Designing a minibinder against a mycobacterial GP-PDE domain protein

How does a small protein grip a surface that mixes greasy side chains, exposed backbone and negative charge? Nonpolar groups need covering, while polar groups that give up water need new partners. This is the problem posed by our target, a GP-PDE domain-containing protein from Mycobacteriaceae. All structures and changes in binding here come from computation, not measurement.

Target sequence: MPLFLDLKQQPAGPVVGAVADVLRRTGAVARTTIYSTDAEITDRALQQGDLIVAESRDLTRQRLLNLALAHRCEPPPRPGTWAGFELHRELTVTEQFTLGVGASEVVADLWDPESVQCFTSAPGSRVLGFAVNTEDDYRLATKIGLDAVLVDSPRAARQWR

Starting binder: MKFELDFEMKDHYVKIEGEVKDDVLILRIYVLNLSRGILFPFIIYHPVKGVTREEVEKMVYALIDDIKEKFGDKEPKVEVEFKWSGSNN

Each variant makes substitutions in the template, the best binder so far.

1. Would R36Y strengthen the binder's grip? Prediction: no, it weakens it. In a binder loop, Arg36 forms a salt bridge with target Asp112 and hydrogen-bonds to the backbone of Asp109 and Leu110. Tyrosine trades these for a hydrogen bond to Glu114 and packing on Leu67 and His71, while binder Asp11 loses its bond to His71. The ring seems a poor exchange, and the template stays.

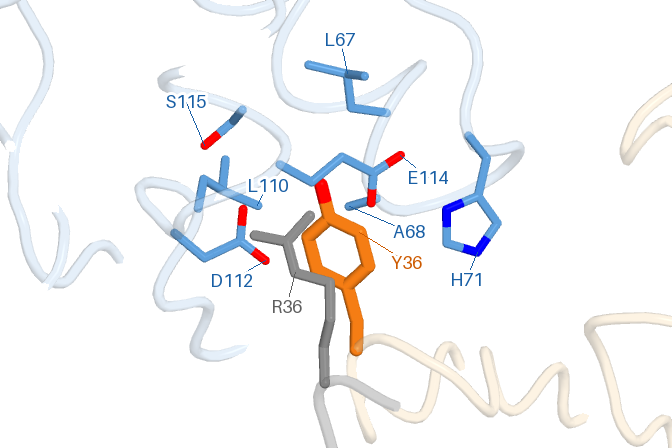
R36Y near target His71, Asp112 and Glu114, with the old side chain gray, the new one orange and target residues blue. These views use one predicted model apiece and draw its polar contacts as dashes; a bond that most other predictions lack is treated as absent in the text.

2. Is binding preserved in the D11R/I43V variant? Prediction: preserved and improved. Binder loop residue 11 switches from hydrogen-bonding with target His71 to packing against it, and strand residue 43 keeps its backbone pairing with target Ala103. Removing a negative charge near an acidic patch may help, but neither substitution is tested alone. This becomes the template.

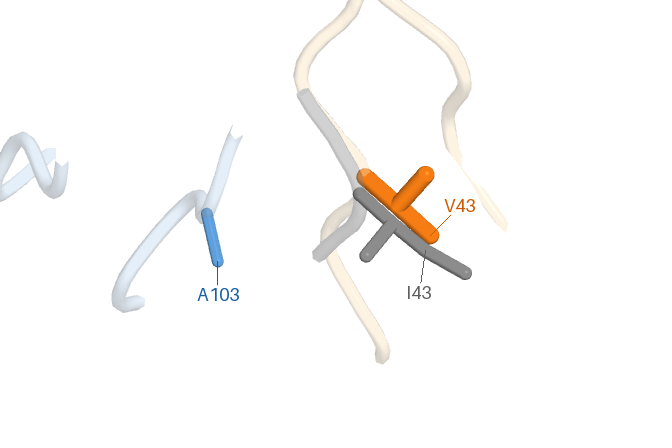
I43V beside target Ala103.

3. Does R36M compromise binding relative to the template? Prediction: no, it roughly matches it. Methionine gives up arginine's salt bridge and hydrogen bonds but still lies against target Ala68, Leu110 and Asp112. Binder Arg11 gains a salt bridge to Glu114, perhaps compensating. A charge at 36 appears dispensable here, though the template is unchanged.

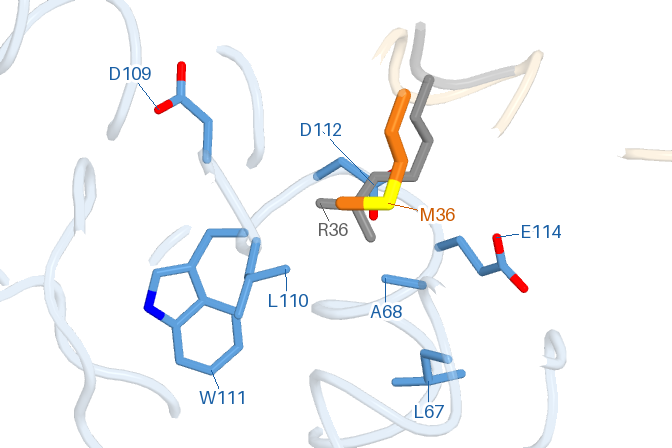
R36M among target Ala68, Leu110 and Asp112.

4. Would N33Y tighten the grip? Prediction: no, it loosens it greatly. On the binder's third strand, Asn33 hydrogen-bonds to target His71 and the backbone of Ala68. Tyrosine loses these bonds and reaches to Glu114, while binder Phe40 and Phe42 slip off Ala68 and Leu69, respectively. The small amide probably permits a close fit that the ring disrupts, so Asn33 stays.

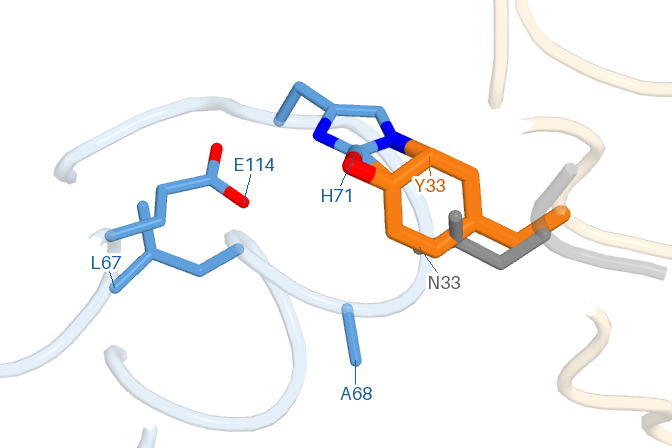
N33Y near target Ala68, His71 and Glu114.

5. Is binding preserved with P41S/L63W? Prediction: yes, essentially preserved. Strand residue Ser41 gains a backbone hydrogen bond to target Ser104, and Trp63 in the binder's helix extends leucine's packing on Phe97 and Leu99 to Thr98. However, binder Val43 loses its pairing with Ala103, and Met59 leaves Leu99. Gains and losses seem to cancel, and neither substitution is kept.

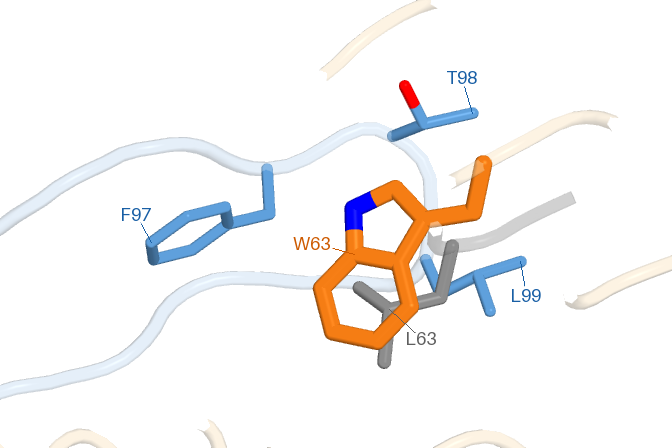
L63W beside target Phe97, Thr98 and Leu99.

6. Does R36L/F42L compromise binding? Prediction: yes, severely. In the template, the binder's loop residue Phe42 nestles among target Leu69, Val93, Glu95, Phe97 and Gly102 through Ser104. Leucine may underfill that space, and Arg36's polar bonds cannot survive either. The variant has no reliably modelled placement, so this remains conjecture, and the template stands.

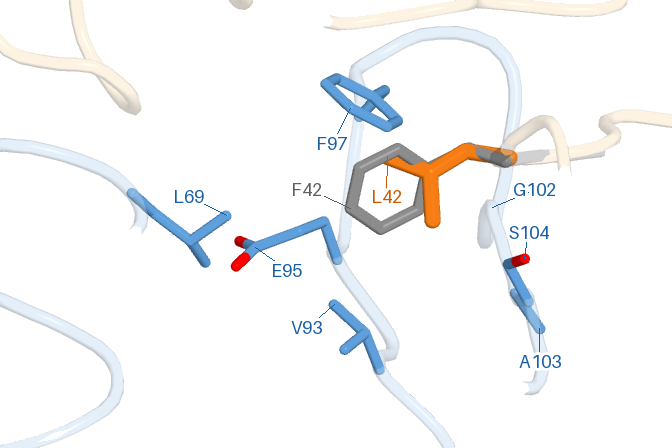
F42L with target Leu69, Val93, Phe97 and nearby residues.

7. Would I44W strengthen binding? Prediction: no, it weakens it sharply. From the binder's fifth strand, Ile44 rests on target Phe97, Leu99 and Gly100. Tryptophan loses Phe97, as does binder Phe42, while binder Leu27 and Leu63 lose Leu99. The bulky ring apparently disturbs a whole hydrophobic cluster, so we keep isoleucine.

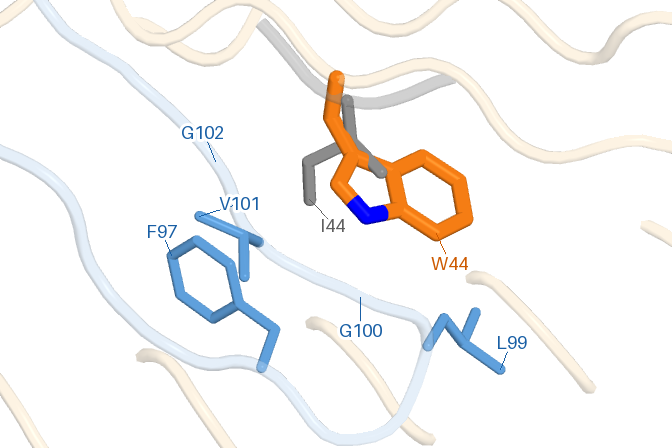
I44W near target Phe97, Leu99 and Gly100.

8. Does binding hold up with D66P? Prediction: yes, it is about the same. In the binder's helix, Asp66 hydrogen-bonds to the backbone of target Thr98, which proline only grazes. Nearby packing reshuffles, with binder Leu63 shifting from Phe97 to Thr98. The hydrogen bond seems expendable, but with no clear gain the template stays.

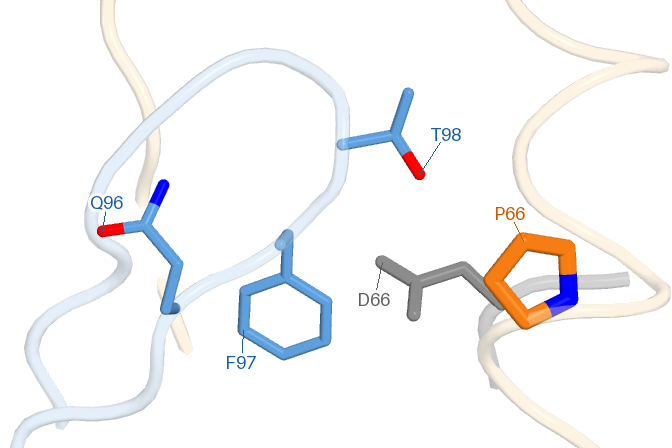
D66P beside target Phe97 and Thr98.

9. Does R36Q/F42L impair binding? Prediction: yes, drastically. Glutamine keeps binder position 36 polar, yet again no trustworthy arrangement of the complex emerges. Since this variant shares F42L with variant 6, and position 36 tolerates methionine, suspicion falls on the missing aromatic ring, although F42L is never isolated. Both substitutions are dropped.

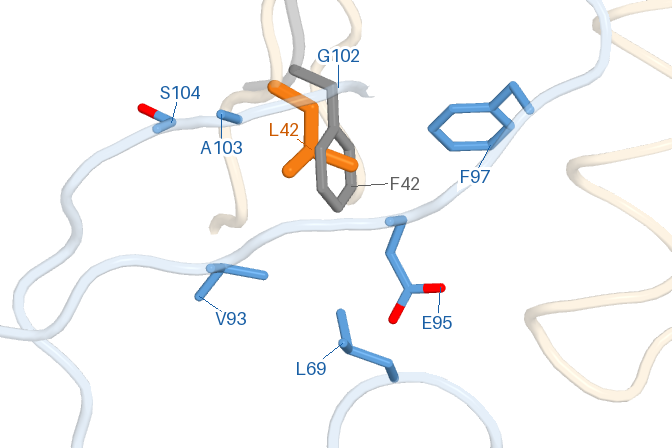
F42L amid target Val93, Glu95, Phe97 and Ser104.

10. Would R11L improve the grip? Prediction: no, binding stays roughly where it was. Leucine leans on target His71 just as arginine does, suggesting that this loop position needs no positive charge. The template retains Arg11.

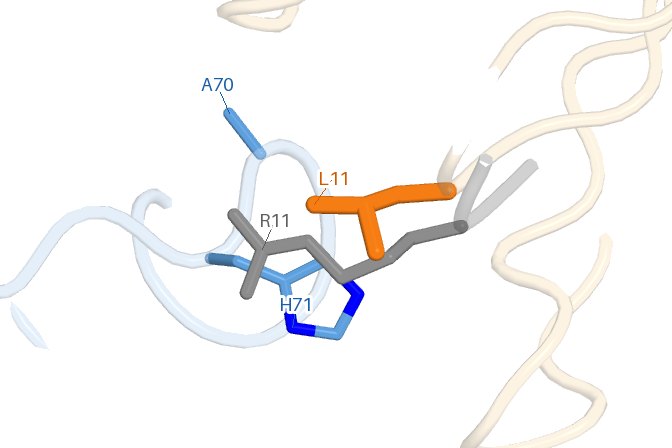
R11L next to target Ala70 and His71.

11. Is binding preserved with F40M/D66E? Prediction: no, it is greatly reduced. Phe40, on the binder's fourth strand, covers target Ala68, Leu69, Val93 and Val106, whereas methionine reaches only Leu69 and Val106. In the helix, Glu66 adds packing on Phe97 and further hydrogen bonding to Thr98. Losing the flat ring is the likelier cause, though the pair cannot be separated. Neither is kept.

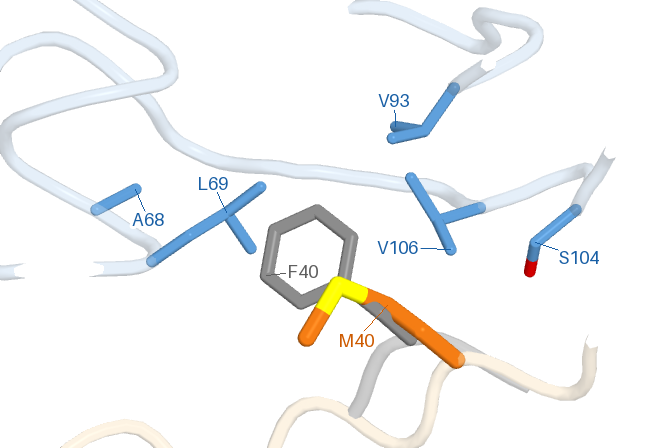
F40M among target Ala68, Leu69, Val93 and Val106.

12. Does I44Q/A62M compromise binding? Prediction: yes, badly. Gln44 hydrogen-bonds to the backbone of target Gly100 and touches Val101, but abandons Phe97 and Leu99; binder Leu27 and His46 also lose interactions with Leu99. Met62, in the helix, adds packing on Thr98 and Leu99. Plausibly, this cannot make up for a polar group in the greasy cluster. The template stays.

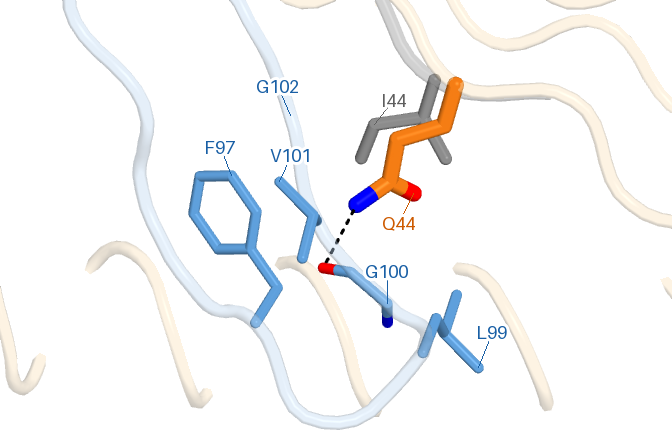
I44Q near target Phe97, Leu99, Gly100 and Val101.

13. Would R11M/F42Y strengthen the hold? Prediction: no, it weakens it. Met11 preserves the packing on target His71. Tyr42, however, loses Leu69 and Val93, and binder Phe71 comes away from Phe97. Because position 11 tolerates leucine, the likelier explanation is that tyrosine's hydroxyl suits these nonpolar neighbours poorly. We keep the template.

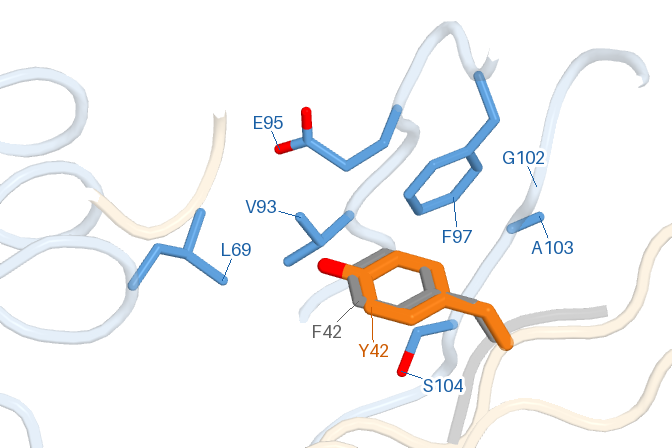
F42Y among target Leu69, Val93, Glu95 and Phe97.

14. Is binding preserved in the R36K variant? Prediction: preserved and improved. Lysine gives up arginine's hydrogen bonds to the target backbone but forms salt bridges with both Asp112 and Glu114, while packing on Ala68 and His71. Its flexible chain seems to place the charge better between the acids. This is the new template.

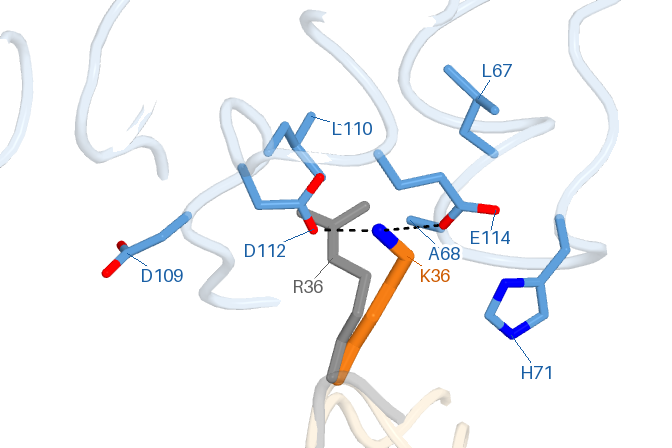
R36K near target His71, Asp112 and Glu114.

15. Does F40T/F42H compromise binding? Prediction: yes, heavily. Thr40 scarcely reaches the target. His42 hydrogen-bonds to the backbone of target Gly102 but loses Leu69 and Val93, and binder Val43 no longer pairs with Ala103, though Pro41 gains a bond to Ser104. Smaller, more polar side chains probably leave the hydrophobic surface poorly covered. Both phenylalanines stay.

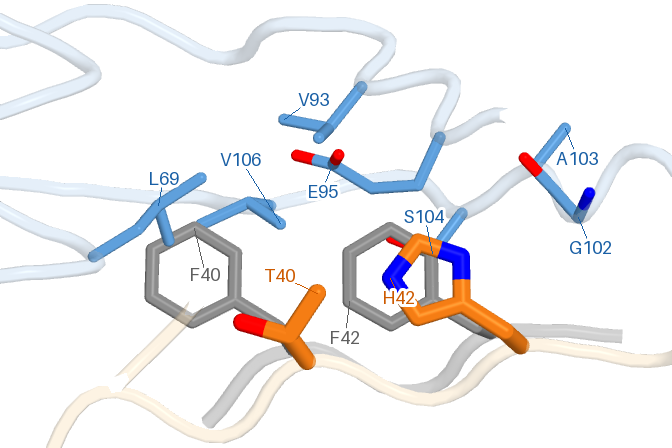
F40T/F42H beside target Leu69, Val93, Gly102 and Val106.

16. Would I29P/K70L strengthen the grip? Prediction: yes, it does. In the binder's helix, Leu70 gives up lysine's salt bridge to target Glu95 and hydrogen bond to the Gln96 backbone, but packs on Glu95 and Phe97. Binder Pro41 gains a backbone bond to Ser104. Strand position 29 has no lasting target contact before or after, so contacts cannot explain its role. Nonpolar packing may suit position 70, but the credit belongs to the pair, which enters the template.

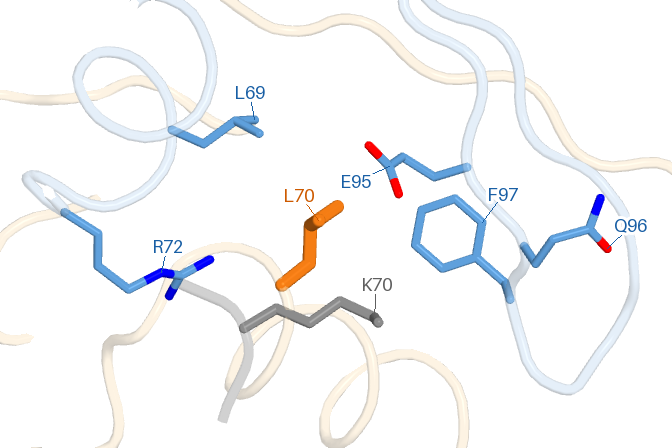
K70L beside target Glu95, Gln96 and Phe97.

17. Is binding preserved with F40L/V43I? Prediction: no, it falls steeply. Leu40 touches target Ser104 but loses Ala68, and the backbone bonds from binder residues 41 and 43 to Ser104 and Ala103 disappear. Isoleucine at 43 pairs with Ala103 in the starting design, so the lost ring at 40 is the more probable cause. The template stands.

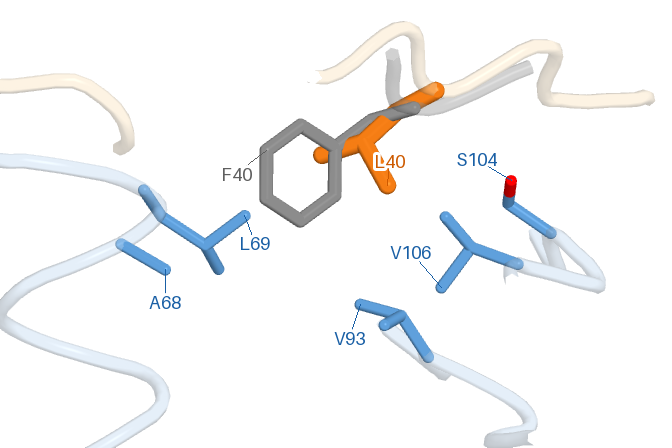
F40L among target Ala68, Leu69, Ser104 and Val106.

The best design is variant 16, carrying D11R/I29P/R36K/I43V/K70L. Its interface is modelled with confidence, and it is predicted to bind far better than the starting design.

Final binder: MKFELDFEMKRHYVKIEGEVKDDVLILRPYVLNLSKGILFPFVIYHPVKGVTREEVEKMVYALIDDIKELFGDKEPKVEVEFKWSGSNN

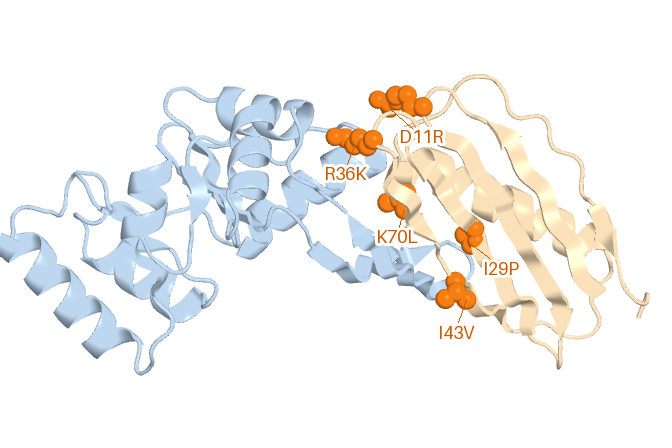
The final complex, with the target pale blue, the binder pale orange and side chains that differ from the start as orange spheres.

What does this target want from a binder? The predictions favor a closely fitted hydrophobic centre: phenylalanine at binder position 40 over target Ala68, Leu69 and Val106, another at 42 against Val93 and Phe97, and isoleucine at 44 on Phe97 and Leu99. Alongside, the backbone at binder positions 41 and 43 pairs with target Ser104 and Ala103.

Around that centre, they favor a small amide at binder position 33 for target Ala68 and His71, and lysine at 36 for Asp112 and Glu114. Leucine at 70 is favored together with proline at 29, while positions 11, 63 and 66 appear more forgiving.

They argue against tyrosine at 33 or 36 and against a bulky or polar residue at 44. Every variant that replaces Phe40 or Phe42 also has weaker predicted binding, although each carries a second substitution. Above all, they discourage giving up central packing for a new hydrogen bond.